Scientist: The starting design is a 63-residue minibinder: SARRRRIIRESRRLARETREKAEEKKYAMDNGDPTEFDRQFYKLLLKILKFHQDYADELARMQ

Its target is a DUF985 domain-containing protein from Pseudomonadota: MNTPTAEALIQRLKLQPHPEGGYFRQTWVAKAKDGTRPAGTCIYFLLKAGENSHWHRVDAVEIWHYYAGAPLILSLSETDGGPARDVILGPDFAQGQEPQRIVPKGVWQAARSTGDYTLVGCTVSPGFRFEGFELAPVGFDIARA

Predicted structure:
Amino acid sequence: MNTPTAEALIQRLKLQPHPEGGYFRQTWVAKAKDGTRPAGTCIYFLLKAGENSHWHRVDAVEIWHYYAGAPLILSLSETDGGPARDVILGPDFAQGQEPQRIVPKGVWQAARSTGDYTLVGCTVSPGFRFEGFELAPVGFDIARA
Amino acid sequence: SARRRRIIRESRRLARETREKAEEKKYAMDNGDPTEFDRQFYKLLLKILKFHQDYADELARMQ
């Protein structure tokens, strides 16, 4: 049995292009009373080789969940000036990878796959909202130590 | 500067890519049965398009 390609997963999971790079589909939104923010949201997110999730931050806690493919480098910085730190999202605990990584509210985050692709889930709590999403401008990069 | 020119080019490239994504999304919505999520995602694409275009235009005016 062959490992699925990124293209096969994009088609099977009905993923659509994400504005920051990669492909996604929202799979769940918690029910909420009118006018209140849902308790959480969840998406599939897939990054292919050469596709970056550019530096961005959200107004809620985000958790990345590894599902398939190569390990993913998740870069985090609490400040614009850094230094940024890299953590590895993946299944190999012996190599220091973890399949679940938590990004605190307001922390800058960026990501890239280390291979052909990485498929993840992303949960946001309270639920993702467009007005809480901030994308950094081109040329913004946070130096690592 | 060379760095500023590279950033302008890259921002304009990302604006073009985002415009293409927005046009594809608009076409799909016009020819399908769009959800509220589809409409909010389209609005995000337009916001990001404007962000990249405005940044490139601002830097170009500083030259």
């Amino acid at each position: 049995m062959n490992t699925p390609t990124a293209e096969a997963l994009i088609q099977r999971l009905k993923l659509q292009p994400h504005p920051e790079g990669g492909y996604f589909r929202q799979t769940w939104v918690a029910k909420a009373k009118d006018g209140t923010r849902p308790a959480g949201t969840c998406i599939y997110f897939l990054l292919k080789a050469g596709e970056n999730s550019h530096w961005h931050r959200v107004d809620a806690v985000e958790i990345w969940h590894y599902y398939a493919g190569a390990p993913l480098i998740l870069s985090l910085s609490e400040t614009d000036g850094g230094p940024a730190r890299d953590v590895i999202l993946g299944p190999d605990f012996a190599q220091g990878q973890e399949p679940q990584r938590i990004v605190p509210k307001g922390v800058w985050q960026a990501a890239r796959s280390t291979g052909d692709y990485t498929l993840v889930g992303c949960t946001v709590s309270p639920g993702f909202r467009f007005e809480g999403f901030e994308l950094a401008p081109v040329g913004f990069d946070i130096a690592r130590a | 500067s060379a760095r500023r020119r590279r950033i302008i080019r890259e921002s304009r490239r990302l604006a073009r890519e985002t415009r293409e994504k927005a046009e594809e999304k608009k076409y799909a919505m016009d020819n399908g049965d769009p959800t509220e999520f589809d409409r909010q995602f389209y609005k995000l694409l337009l916001k990001i398009l404007k962000f990249h275009q405005d940044y490139a235009d601002e830097l170009a005016r500083m030259q």

How does the binder sit?

Colleague: Helix 2 supplies most of the interface, laying hydrophobic side chains across the target's Pro19, Phe24, Phe130, Leu135 and Pro137. Helix 1 reaches target Val138 and Gly139 at one end, and Gln16 through His18 at the other. All structures and binding outcomes here are computed predictions, not measurements.

Scientist: What does the candidate K25S/F51V do?

Colleague: It is predicted to destabilize the complex. Binder Lys25, in helix 1, hydrogen-bonds to target Gln16, while Phe51, in helix 2, covers target Leu135, Ala136 and Pro137. With both shortened, no reliable pose emerges, and neither substitution can be blamed alone. The start remains the incumbent, our best so far.

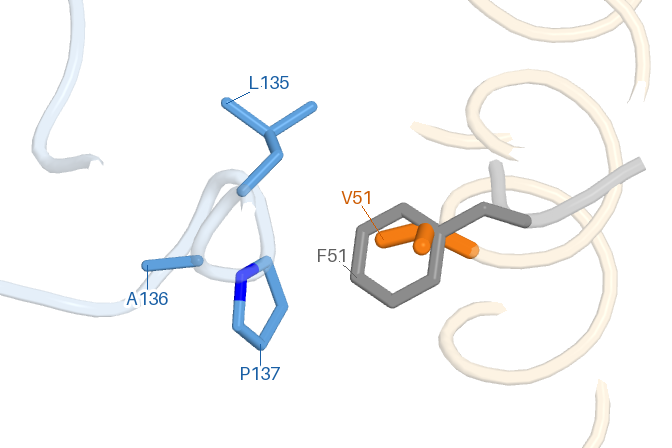
F51V beside target Leu135, Ala136 and Pro137, with the old side chain gray, the new one orange and target residues blue. Throughout, dashed lines are the polar contacts of just the one model drawn; the discussion ignores those that don't recur across predictions.

Scientist: And Q40G?

Colleague: Predicted binding is about the same, so the incumbent stays. Gln40 in helix 2 rests against target Phe130, which glycine hardly reaches. That contact seems dispensable.

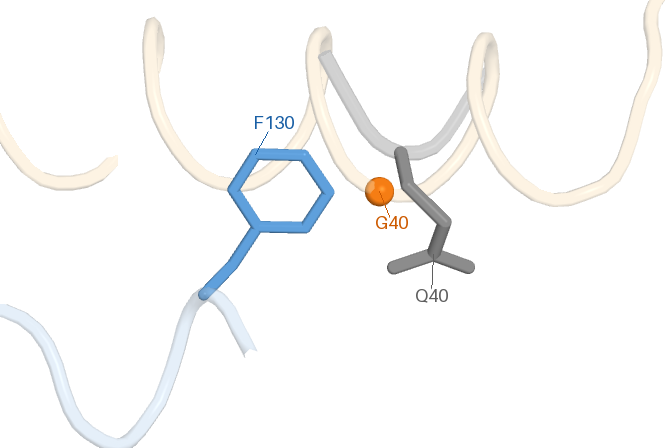
Q40G near target Phe130.

Scientist: What about I7Y?

Colleague: The modelled complex is about as stable as before, and the substitution is not kept. Either helix 1 side chain lies against target Val138 and Gly139. Binder Tyr55 gains a hydrogen bond to the Val138 backbone, without evident benefit.

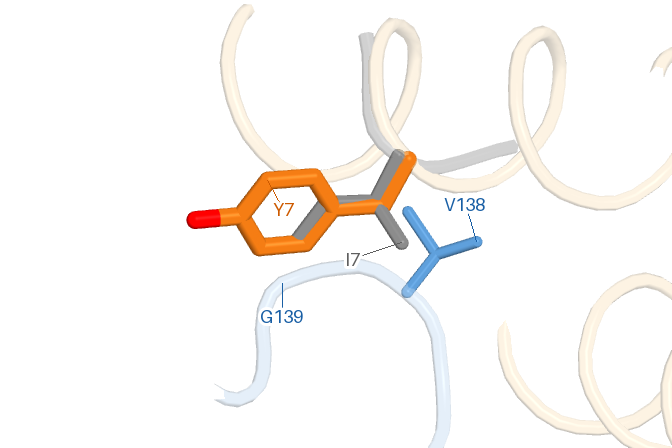
I7Y with target Val138 and Gly139.

Scientist: How does K47R/L49S fare?

Colleague: It is predicted to boost binding and becomes the incumbent. In helix 2, Lys47 only grazes target Phe130, Glu131 and Phe133, whereas arginine hydrogen-bonds to the Phe130 backbone. Binder position 49 makes no lasting contact either way, and binder Lys21 loses its bond to the target's His18 backbone. Arginine's long reach and multiple donors may explain the gain, though the pair changes together.

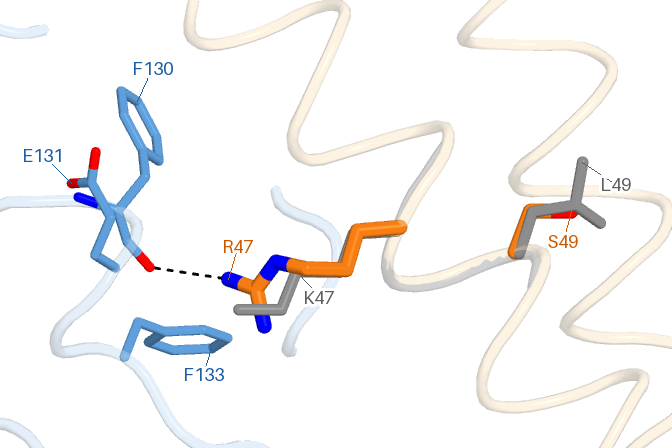
K47R/L49S with target Phe130, Glu131 and Phe133.

Scientist: What happens with I7L/F37V?

Colleague: Expected binding diminishes sharply. In the incumbent, Ile7 meets target Val138 and Gly139, and Phe37 in helix 2 nestles against target Phe24, Gln26 and Phe130. The candidate cannot be placed with confidence. Losing the ring is a plausible cause, but this pair doesn't isolate it.

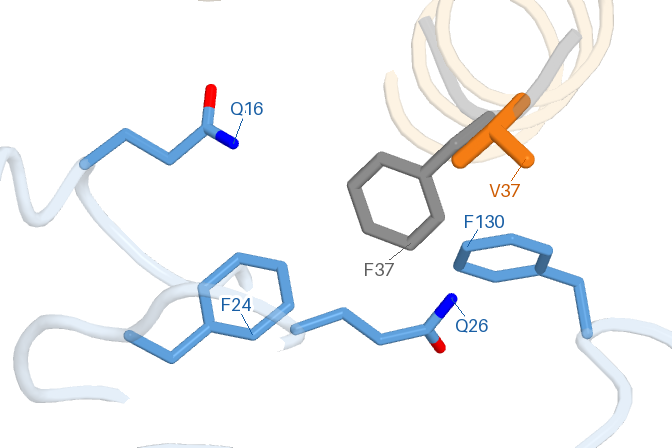
F37V, overlaid on the earlier design's pose, with target Phe24, Gln26 and Phe130.

Scientist: And K21S/L45F?

Colleague: That is predicted to diminish binding. Serine gives up the contact between Lys21 in helix 1 and target Pro17. Phe45 in helix 2 meets target Pro19 as leucine does, but binder Phe41 loses touch with target Gln16. Either substitution could be responsible.

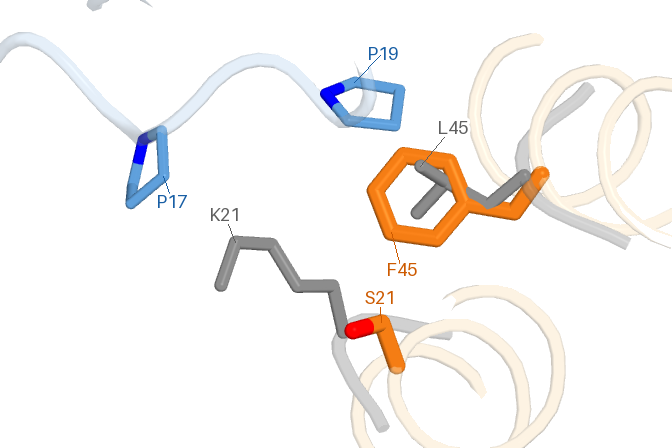
K21S/L45F beside target Pro17 and Pro19.

Scientist: What of K21A/I48L?

Colleague: A large destabilization is predicted. The incumbent's Lys21 leans on target Pro17, and its Ile48, in helix 2, on target Pro19 and Leu135. The candidate has no dependable pose. Leucine branches farther from the backbone than isoleucine and may fit poorly, though the lost lysine could also matter.

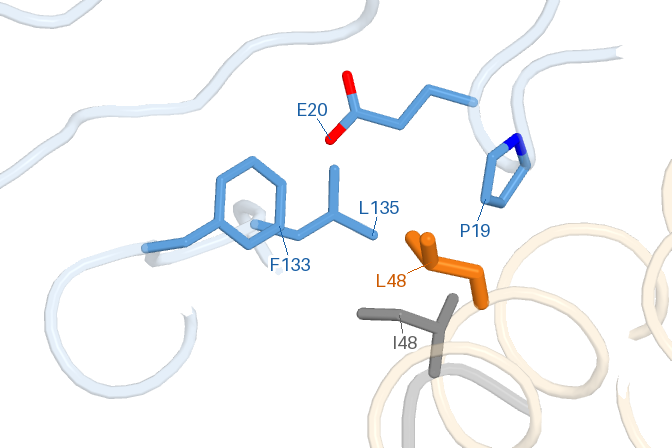
I48L among target Pro19, Glu20, Phe133 and Leu135.

Scientist: How about F41Q/L44Y?

Colleague: Predicted stability is essentially unchanged, so the incumbent holds. Phe41 in helix 2 contacts target Gln16, Pro19, Phe24 and Phe130, and glutamine retains only Phe130. Binder Tyr44 keeps leucine's contacts with target Pro19 and Phe130, adds Phe133 and hydrogen-bonds to Glu20. Binder Lys21 and Ile48 lose target Pro17 and Pro19, respectively. Gains and losses may cancel.

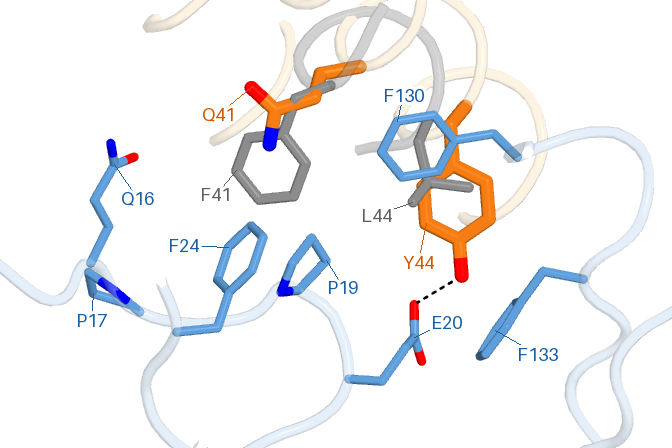
F41Q/L44Y with target Pro19, Glu20, Phe24, Phe130 and Phe133.

Scientist: What does I48V do?

Colleague: It is predicted to stabilize the complex and is carried forward. Valine keeps target Pro19 but lets go of Leu135. Binder Leu44 now reaches target Phe133, while binder Lys21 leaves target Pro17. Perhaps a smaller side chain with the same beta branching lets helix 2 settle better.

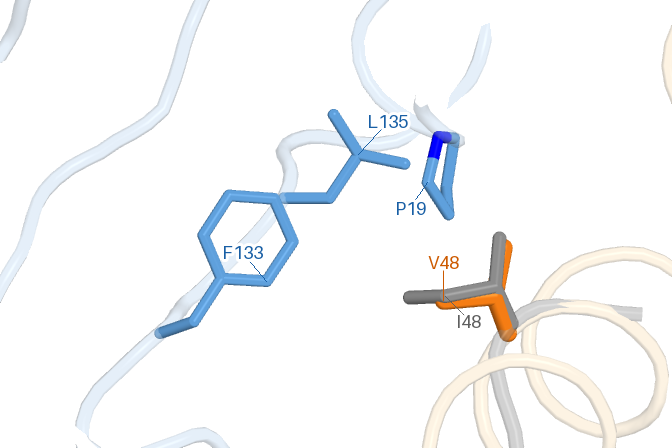
I48V near target Pro19, Phe133 and Leu135.

Scientist: And F37S/Y55Q?

Colleague: Binding is predicted to diminish greatly. Binder Ser37 merely brushes target Gln26, abandoning Phe24 and Phe130, and binder Phe41 also loses Phe130. Gln55 in helix 2 keeps tyrosine's contact with target Pro137 and bonds to the Val138 backbone. Binder Lys21 and Lys43 pick up target Pro17 and Phe130, respectively. These additions apparently cannot replace the aromatic packing.

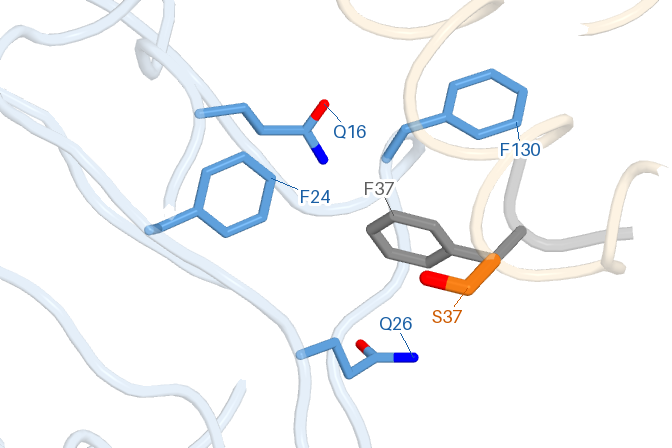
F37S with target Phe24, Gln26 and Phe130.

Scientist: What comes of Q40G/F51E?

Colleague: It is predicted to boost binding greatly, making it the incumbent. Binder Gly40 largely withdraws from target Phe130, and Glu51 only skims target Leu135, where phenylalanine covers Leu135 through Pro137. Q40G alone is neutral in the starting design, which points toward Glu51 or the combination. The contacts don't explain the gain.

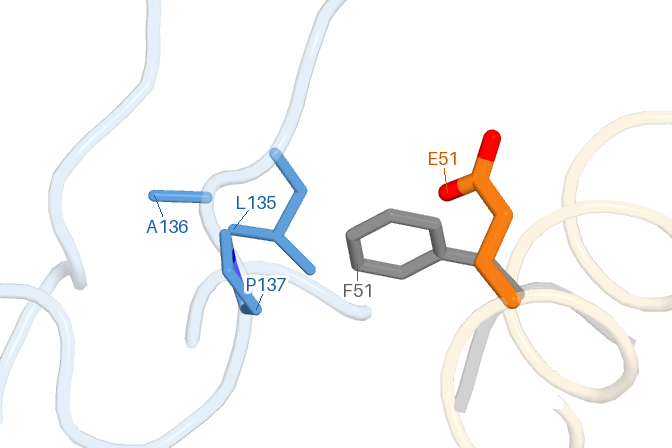
F51E beside target Leu135, Ala136 and Pro137.

Scientist: How does G40L/R47I compare?

Colleague: It strongly destabilizes the modelled complex, leaving no trustworthy pose. The incumbent's Arg47 hydrogen-bonds to the backbone of target Phe130 and Phe133, which isoleucine's side chain cannot do. Leucine might also crowd Phe130 where Gly40 leaves room.

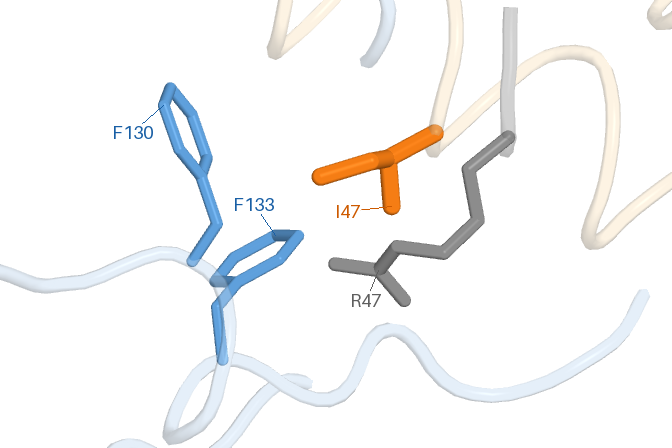
R47I with target Phe130 and Phe133.

Scientist: And F37L/V48F?

Colleague: Predicted binding diminishes steeply, and the binder's placement becomes uncertain. Leucine removes the ring that meets target Phe24, Gln26 and Phe130, while phenylalanine adds bulk where binder Val48 meets target Pro19. Either could spoil the fit.

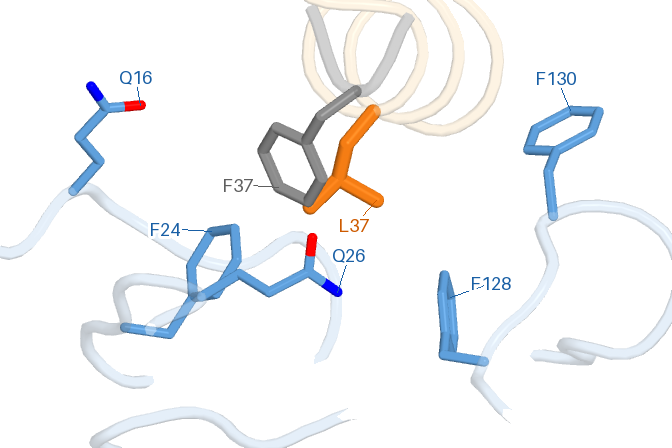
F37L among target Phe24, Gln26, Phe128 and Phe130.

Scientist: What about F37I by itself?

Colleague: It is predicted to destabilize the complex severely. Isoleucine keeps target Gln26 but loses Phe24 and Phe130. This isolates binder position 37 and suggests that hydrophobicity is not enough: it probably takes a broad, flat ring to span both target aromatics.

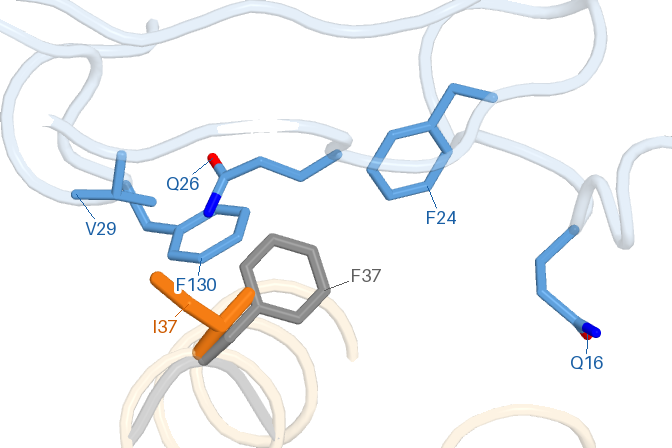
F37I with target Phe24, Gln26, Val29 and Phe130.

Scientist: And F37N/R47K?

Colleague: Computed binding is much diminished. Of the ring's target partners, binder Asn37 retains only Gln26. Lys47 preserves arginine's bonds to the target backbone at Phe130 and Phe133, so position 37 is the likelier cause.

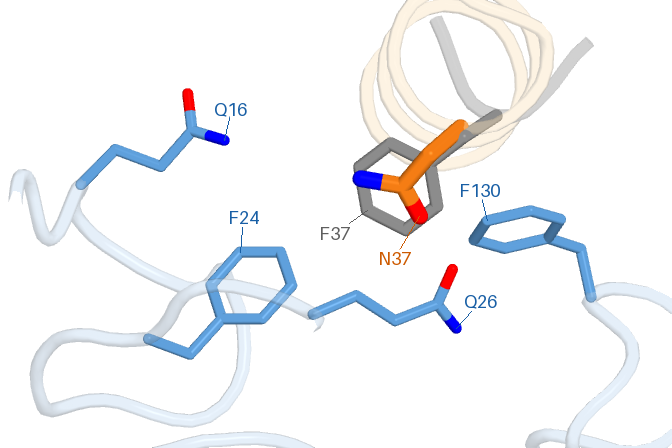
F37N near target Phe24, Gln26 and Phe130.

Scientist: What does F41W/Y55R give?

Colleague: The prediction is a less stable complex. Binder Trp41 keeps target Pro19, Phe24 and Phe130, trading Gln16 for His18. Binder Arg55 stays on target Pro137 and adds a bond to the Val138 backbone. The contacts offer no clear reason for the decline.

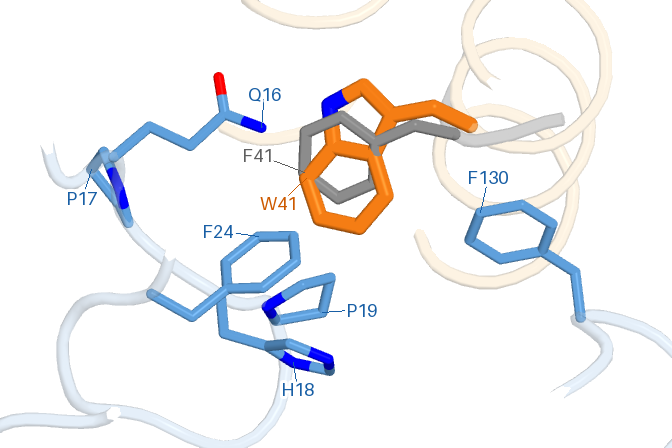
F41W with target Gln16, His18, Pro19, Phe24 and Phe130.

Scientist: Which design is best overall?

Colleague: The one carrying Q40G/K47R/I48V/L49S/F51E. Its interface is confidently modelled, and it is predicted to bind far better than the start: SARRRRIIRESRRLARETREKAEEKKYAMDNGDPTEFDRGFYKLLLRVSKEHQDYADELARMQ

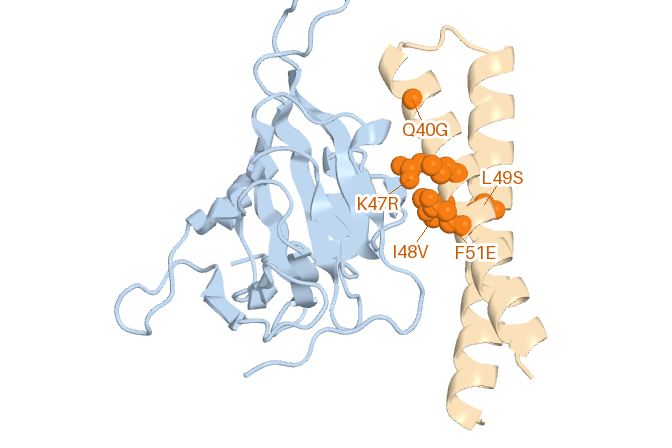
The final complex, with the target pale blue, the binder pale orange and side chains that differ from the start as orange spheres.

Scientist: So what does this target want from a binder?

Colleague: The predictions favor a hydrophobic face on helix 2, with Phe37 bridging target Phe24 and Phe130, and binder Phe41, Leu44, Leu45 and a compact Val48 gathered around target Pro19. Glutamine at 41 with tyrosine at 44 is tolerated. They also favor a long hydrogen-bond donor, Arg47, facing the target backbone at Phe130 and Phe133. At the edge, binder Tyr55 meets target Pro137, while binder Arg3, Ile7 and Glu10 hold the target's Val138 and Gly139 stretch.

Binder position 51 needs no ring when it is glutamate paired with Gly40. The clearest thing to avoid is a smaller, nonaromatic residue at 37. Bulk at 40 or 48 and a nonpolar residue at 47 also look unfavorable, though that evidence comes only from paired substitutions.